# Designing a nanobody against a mycobacterial excisionase domain

The target was the DNA binding domain of an excisionase-family protein from Mycobacteriaceae. Its site posed a mixed chemical problem: flexible, positively charged side chains lay beside hydrophobic ones and exposed backbone. A binder had to cover this surface while compensating for the water it displaced from polar groups.

Target sequence: MSENDMVTEQLADTVDESPLHTVPEPPRLYTMEEAADRLRVSREYLYRLRKSGDLIVVKFGRRVLVESAEIDRVIAAARTAA

Starting nanobody: QVQLQESGGGLVQPGGSLRLSCAASGSISRFNQLGWYRQDPGKGRELVALINKRGNTLYAGSVKGRFTISRDNAKNTVYLEMSSLKPEDTAVYYCNADLLTEDYHDETFWGQGTQVTVSS

In silico complex, binder last:
């Protein structure tokens, strides 16, 4: 099955006392491979960003994941550096 | 071989504050990322807060605005300042350190945990 099923299950388990869309959408989590694909870079480049302190990752068991907001930050940083 | 020792947990009333400390046996400046996770009995560990070697932070939504992570490289210590504590913050809090090796393997270190109990 696709990686989307895992993200959907996590969203369903989050208890949210807010009944409206006043809360920001929950962060989508990506594997290192998925994050690299979205940024159109190699996985090695992302590991270099981790090593330099330019990418924060979340540990989930043995899994290493990247939040969608962190991907957006990397894209924004690249636009200002170009 | 790196050892992490948490301290500062305890019993506190709702609305109270605590400061957790995590002392490392070696230099924390070498870790790519440091953080705090928490766990209720019988459940998985959940993220609380992360800080990397550049000082960038990430917080779980449930604690944002109430908790602050910081690091003191000179003391080889990571802190979690907790305020406006709620009963749902009751958990064992674990210090975490992540080292990414030159060949991009993760080396992950955990402390023993410190209990935080928020109850009236």
């Amino acid at each position: 099955m696709s990686e989307n099923d895992m993200v959907t299950e996590q969203l369903a388990d989050t208890v949210d006392e807010s009944p409206l869309h006043t809360v920001p959408e929950p962060p989508r989590l990506y594997t290192m491979e998925e994050a690299a694909d979205r940024l159109r870079v190699s996985r090695e480049y992302l590991y270099r960003l981790r090593k330099s302190g330019d990418l924060i990752v979340v540990k989930f068991g043995r899994r290493v994941l990247v939040e969608s907001a962190e991907i957006d930050r990397v894209i924004a940083a690249a636009r200002t550096a170009a | 071989q790196v050892q992490l020792q948490e301290s500062g947990g305890g019993l506190v009333q709702p609305g109270g504050s605590l400061r957790l400390s995590c002392a490392a046996s070696g230099s924390i400046s070498r870790f790519n990322q440091l953080g705090w996770y928490r766990q209720d009995p019988g459940k998985g560990r959940e993220l609380v807060a992360l800080i990397n070697k550049r000082g960038n932070t990430l917080y779980a939504g449930s604690v944002k605005g109430r908790f602050t992570i910081s690091r003191d490289n000179a003391k080889n210590t990571v802190y979690l300042e907790m305020s406006s504590l709620k009963p749902e913050d009751t958990a064992v809090y674990y210090c975490n350190a992540d080292l990414l090796t030159e060949d991009y393997h993760d080396e992950t270190f955990w402390g023993q945990g410190t209990q935080v109990t928020v109850s009236s």

Residues are numbered sequentially along each chain, without an antibody numbering scheme. All structures here were predicted, and every binding outcome came from scoring their interfaces rather than from experiment.

In the starting model, the binder's CDR3 loop faced target Tyr47, Arg50, Lys51 and Lys59. CDR2 lay over target Ser52 to Val58, while CDR1 and the framework added backbone hydrogen bonds. Each round edited the current lead, initially this design, and was compared with it.

## The loop edge and the basic patch

Round 1 made R54M in CDR2, and computed binding stayed about level. Binder Arg54 had hydrogen-bonded to the backbone of target Ser52, lain against Gly53 and Asp54, and formed a salt bridge with the latter. Methionine kept only the Gly53 contact, suggesting that the polar interactions added little net benefit. The edit was not kept.

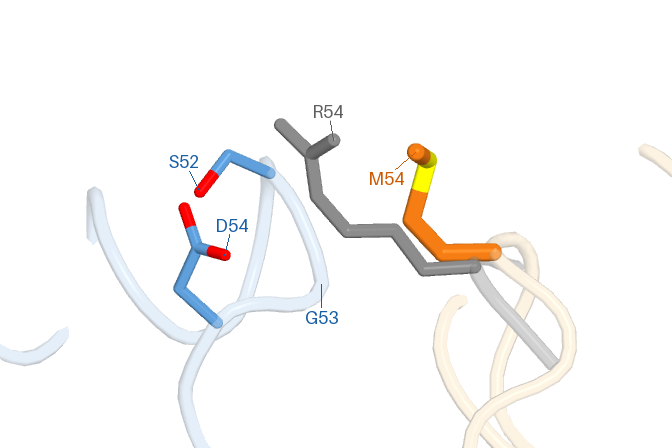
R54M beside target Ser52, Gly53 and Asp54, with the old side chain gray, the new one orange and target residues blue. Dashes in these pictures mark polar contacts in a single prediction; a bond that most other predictions lack is treated as absent in the text.

Round 2 tried T108E in CDR3, with a neutral predicted effect. The threonine's hydrogen bond to target Lys59 became a salt bridge, and binder Gln33 gained contact with target Ile56. Charge pairing may have barely repaid the cost of shedding water, and the current lead stood.

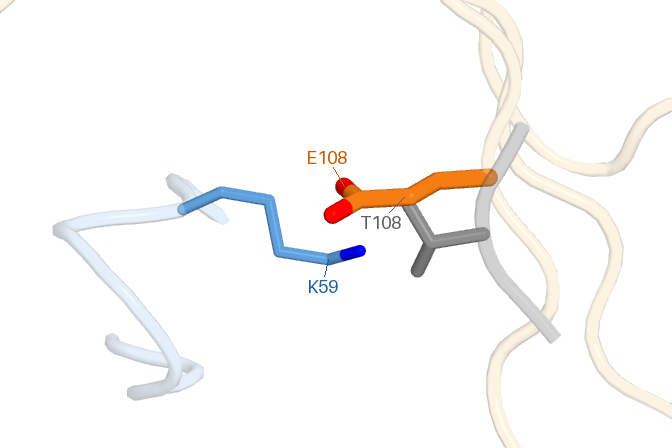
T108E beside target Lys59.

In round 3, L50F in CDR2 was predicted to diminish binding and was dropped. Binder Leu50 had rested on target Ile56 and Val58. With phenylalanine, the complex could not be modelled reliably, so crowding by the rigid ring was only an inference.

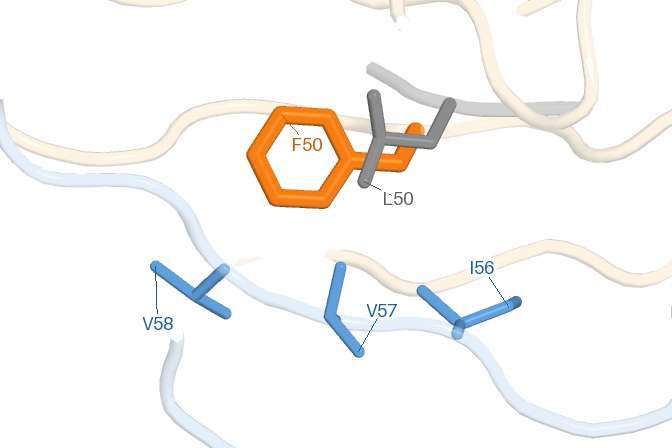
L50F beside target Ile56, Val57 and Val58.

Round 4 combined D98E and D106N in CDR3, leaving computed binding essentially unchanged. Each aspartate had formed salt bridges with target Arg50 and Lys59. Binder Glu98 now simply touched Lys59, binder Asn106 hydrogen-bonded to Arg50, and binder Gln33 again reached target Ile56. The contacts did not explain why losing the bridges cost so little. Neither edit was retained.

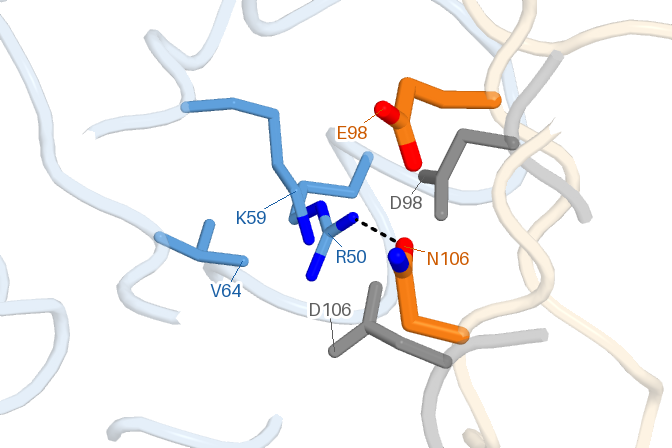
D98E and D106N beside target Arg50, Lys59 and Val64.

Round 5 brought T108Y, which scored about the same and was set aside. Tyrosine lay against target Lys59 where threonine had hydrogen-bonded, and the binder's Gln33 contact with target Ile56 reappeared. Lysine offers a hydrocarbon stem as well as a charged tip, which may explain why either chemistry served.

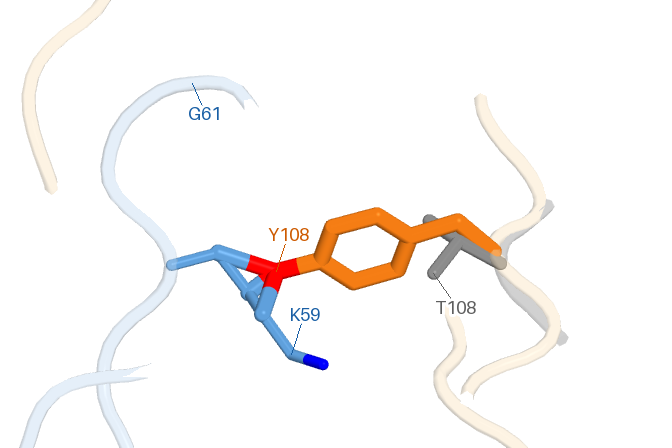
T108Y beside target Lys59 and Gly61.

With Y104G in round 6, predicted binding hardly moved. This CDR3 tyrosine had leaned on target Glu44 and Tyr47. Glycine made a backbone hydrogen bond to Tyr47 instead, while binder Gln33 touched target Ile56. The ring appeared dispensable, but the current lead kept it.

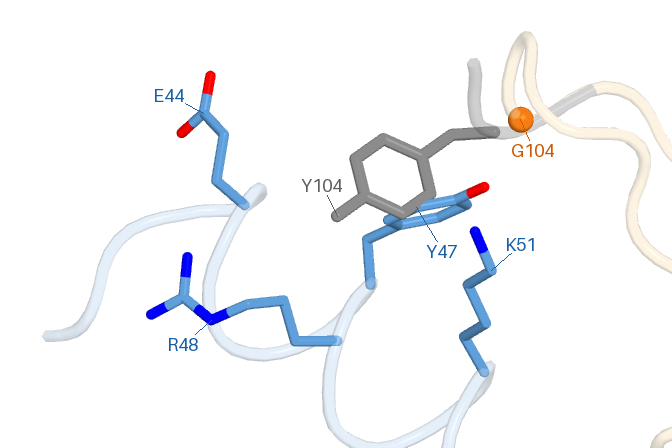
Y104G beside target Glu44, Tyr47, Arg48 and Lys51.

Round 7 paired D106E with T108D, and computed binding went up. Binder Glu106 gave up the aspartate's bridge to target Lys59, but kept the one to Arg50, lay along that arginine and hydrogen-bonded to Tyr47. Binder Asp108 turned the threonine's hydrogen bond to Lys59 into a salt bridge. Binder Asn32 and Tyr104 also gained contact with target Lys51, and binder Gln33 with target Ile56.

Dividing the basic partners between the acids plausibly improved the geometry, though neither edit could be credited alone. Both entered the current lead.

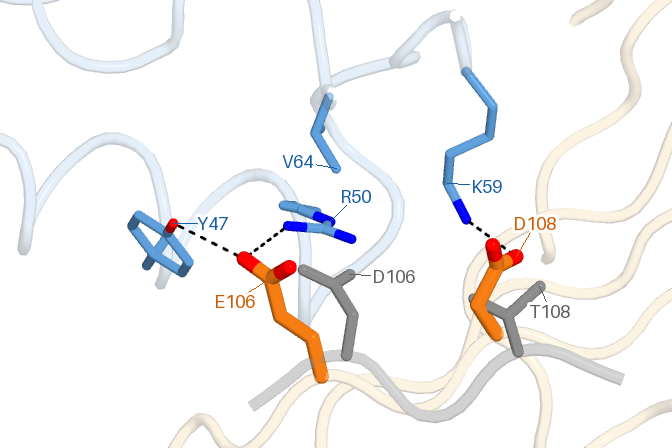
D106E and T108D beside target Tyr47, Arg50, Lys59 and Val64.

## The hydrophobic patch and its borders

Round 8 introduced L50W, and the predicted effect was strongly negative. Binder Leu50 touched target Ile56 in the current lead, whereas tryptophan yielded no trustworthy model of the complex and was discarded. Together with phenylalanine, this suggested too little room for an aromatic ring.

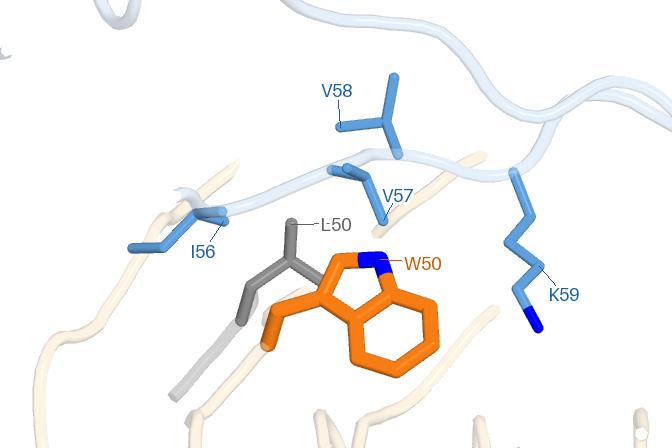
L50W beside target Ile56, Val57, Val58 and Lys59.

Round 9 tested L50I, which was superior by the score. Isoleucine kept the contact with target Ile56 and reached Val58, which leucine no longer touched in the current lead. The two side chains are the same size, so branching nearer the backbone probably fitted this patch more closely. The edit was carried forward.

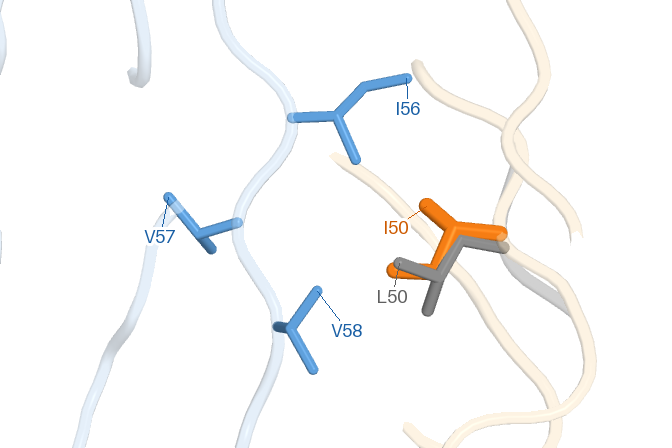
L50I beside target Ile56, Val57 and Val58.

R54T, in round 10, made no clear difference to computed binding and was not adopted. Threonine only grazed target Ser52 and Gly53, losing the arginine's hydrogen bond and its bridge to target Asp54. Binder Lys53 also left target Gly53. Again, this edge seemed tolerant.

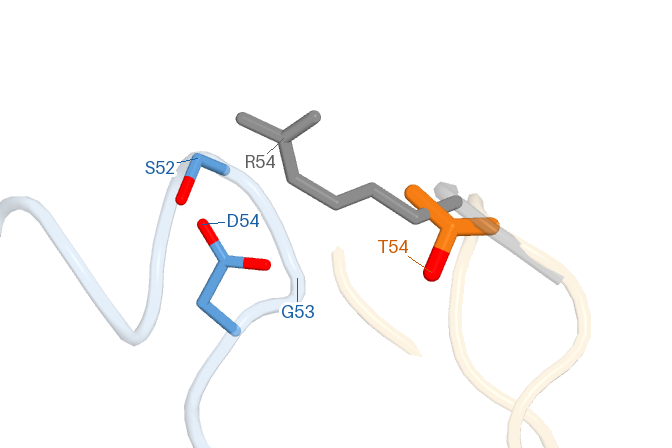
R54T beside target Ser52, Gly53 and Asp54.

Round 11 made N32S in CDR1, and the predicted effect was negligible. Asparagine had touched target Arg50 and Lys51, while the shorter serine reached only Lys51. The Arg50 contact apparently mattered little, and the current lead was unchanged.

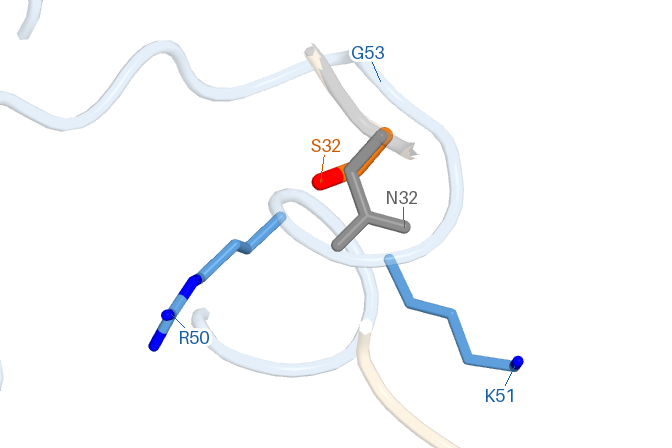
N32S beside target Arg50, Lys51 and Gly53.

In round 12, I50N and L58Y together were inferior by the score and were dropped. Binder Asn50 kept target Ile56 and hydrogen-bonded to the Val57 backbone, but lost Val58. Binder Tyr58 retained the leucine's contacts with target Ile56 and Glu67, adding a hydrogen bond to Glu67. Binder Asn52 and Lys53 lost contact with target Ile56 and Gly53, respectively. The new hydrogen bonds may not have offset the poorer packing, but neither edit was isolated.

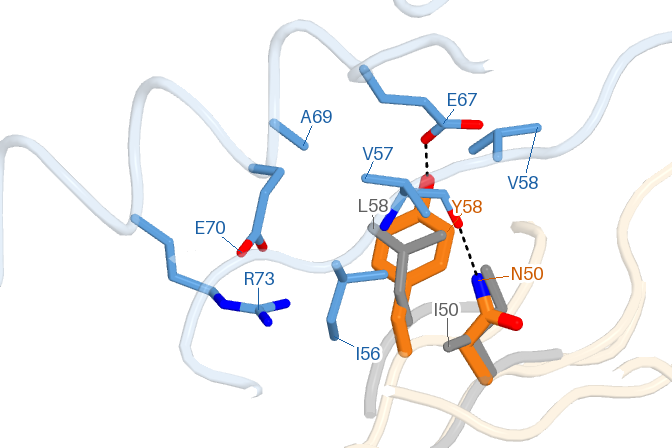
I50N and L58Y beside target Ile56, Val57, Val58 and Glu67.

## The helix face and nearby loop

Round 13 joined R54F with L100Q, and computed binding went down. Binder Phe54 covered target Gly53 and Asp54 without the arginine's polar bonds. In CDR3, Leu100 had nestled among target Tyr47, Arg50 and Lys51, hydrogen-bonding to Lys51 through its backbone. Glutamine hydrogen-bonded to Arg50 and the Tyr47 backbone but lost Lys51. Binder Glu106 also left target Tyr47, and binder Asn52 left target Ile56.

Given the earlier tolerance at binder position 54, losing the leucine was the likelier cause, though unproven. Neither edit was kept.

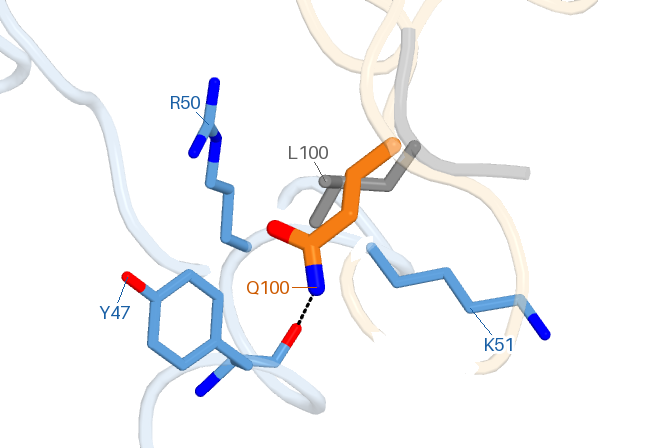
L100Q beside target Tyr47, Arg50 and Lys51.

The edits of round 14, R54N and E106F, were predicted to diminish binding and were also left behind. Binder Asn54 hydrogen-bonded to target Asp54 and the Ser52 and Gly53 backbone, without the salt bridge. Binder Phe106 touched target Arg50 and Lys51 but lost the glutamate's Arg50 bridge and Tyr47 contacts. Binder Leu100 left Tyr47 too, and binder Asn32 traded its packing for a hydrogen bond to the Lys51 backbone. Disruption of the helix face seemed plausible, although the pairing prevented firm attribution.

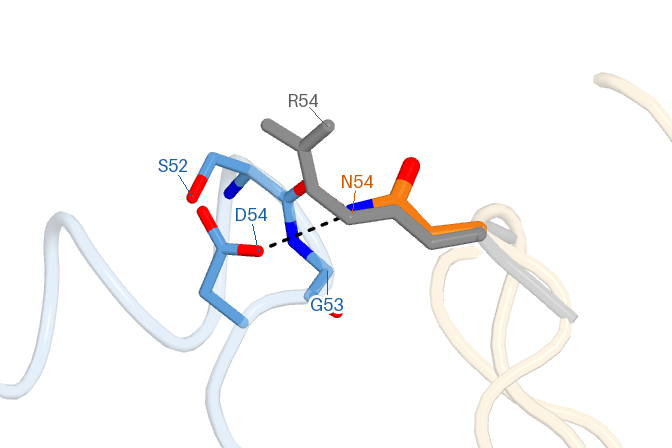
R54N beside target Ser52, Gly53 and Asp54.

Round 15 placed T101E in CDR3, and computed binding held steady. Threonine and glutamate alike merely brushed target Lys51. An acid near a lysine evidently did not guarantee a salt bridge, and the edit was not retained.

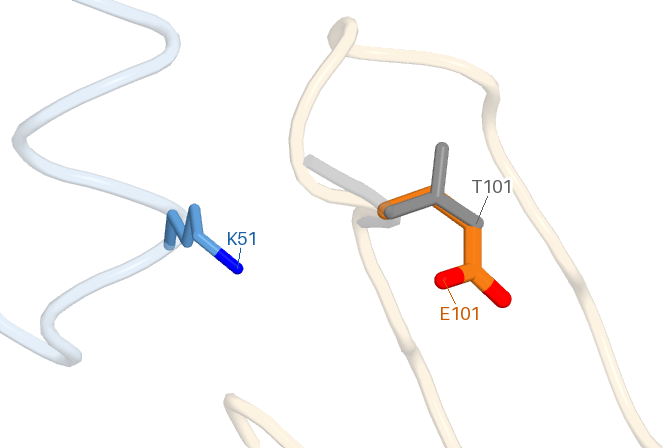
T101E beside target Lys51.

For D98Q in round 16, the predicted effect was negative. Binder Asp98 had bridged target Arg50 and Lys59, whereas glutamine only hydrogen-bonded to Arg50. Binder Asp108 gained packing against Lys59, but binder Glu106 lost target Tyr47 and binder Asn32 lost Arg50. Since glutamate had been tolerated here in round 4, albeit in a different background, charge may have mattered more than the exact bridges. Aspartate stayed.

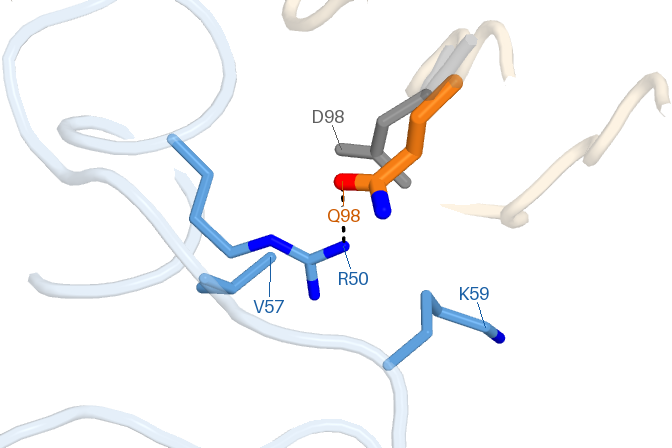
D98Q beside target Arg50, Val57 and Lys59.

## Around target Gly53 and Lys51

Round 17 made N52S in CDR2, which was predicted to boost binding. Serine preserved the asparagine's hydrogen bond to the target Gly53 backbone and its contact with Ile56, and also settled against Gly53. Binder Glu106 lost packing against target Tyr47 but kept its hydrogen bond. The smaller side chain probably allowed a closer approach to the glycine, and it joined the current lead.

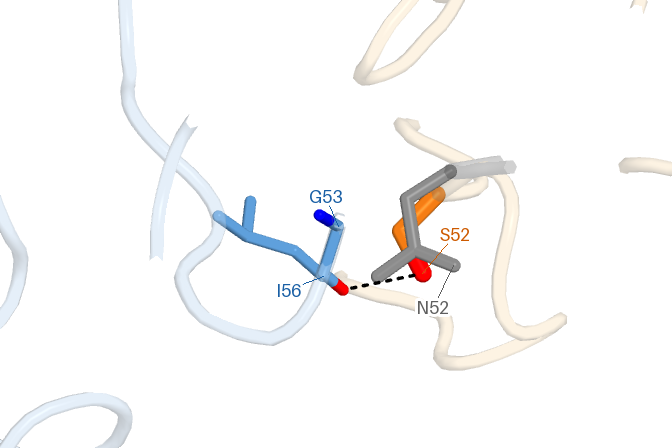
N52S beside target Gly53 and Ile56.

In round 18, E102T in CDR3 left predicted binding much as it was. Glutamate had formed a salt bridge with target Lys51, which threonine scarcely reached. Competition from water may have made that bridge worth little. The current lead kept glutamate.

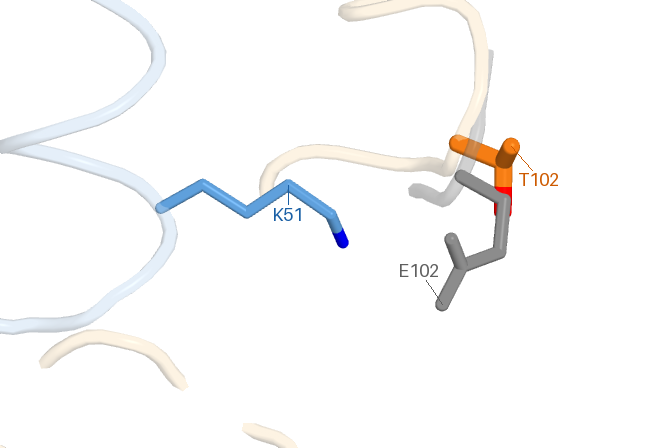
E102T beside target Lys51.

Round 19 tried R54A, which was comparable by the score and was not adopted. Of the arginine's contacts, alanine kept only target Gly53. Binder Asn56 gained a hydrogen bond to that glycine's backbone, while binder Lys53 lost it as a partner and binder Ile50 lost target Val58. As with methionine and threonine, the bridge to target Asp54 appeared unnecessary.

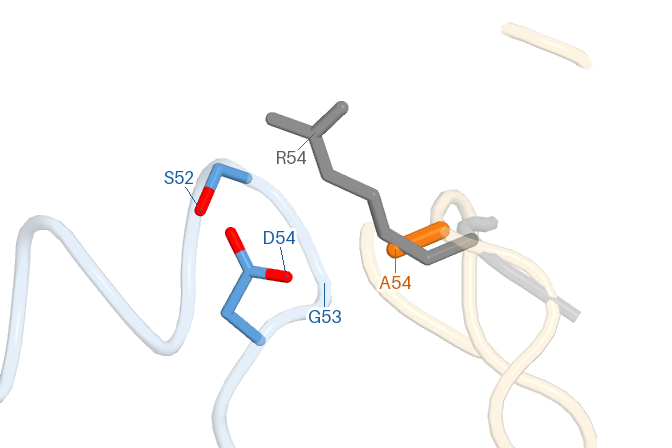
R54A beside target Ser52, Gly53 and Asp54.

## The whole interface

The best design came from round 17 and carried L50I, N52S, D106E and T108D. Its computed binding was far above that of the start, and its interface was predicted with confidence.

Final nanobody: QVQLQESGGGLVQPGGSLRLSCAASGSISRFNQLGWYRQDPGKGRELVAIISKRGNTLYAGSVKGRFTISRDNAKNTVYLEMSSLKPEDTAVYYCNADLLTEDYHEEDFWGQGTQVTVSS

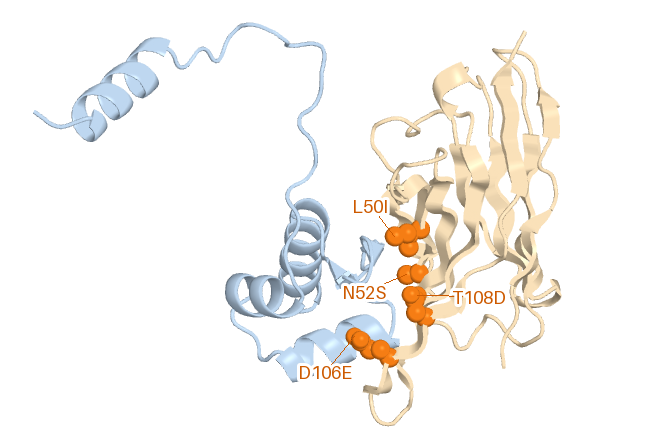
The final complex, with the target pale blue, the binder pale orange and side chains that differ from the start as orange spheres.

The predictions favored a compact, branched hydrophobic residue at binder position 50, ideally isoleucine, against target Ile56 and Val58, and a small hydrogen-bonding serine at binder position 52 beside target Gly53. At target Arg50 and Lys59 they favored a spread of acids: binder Asp98 between them, with Glu106 toward Arg50 and Asp108 toward Lys59, these last supported only as a pair. Binder Gln33 and Tyr37 held the backbone of target Val57 and Lys59, but were never varied.

Binder positions 32, 54, 101, 102 and 104 tolerated the single edits tried, and salt bridges at the margins offered little predicted benefit. The models argued most clearly against aromatic rings at binder position 50 and neutral glutamine at 98. More tentatively, because the evidence came from paired edits, they favored avoiding polar replacements for binder Ile50 and Leu100, and an aromatic ring in place of binder Glu106.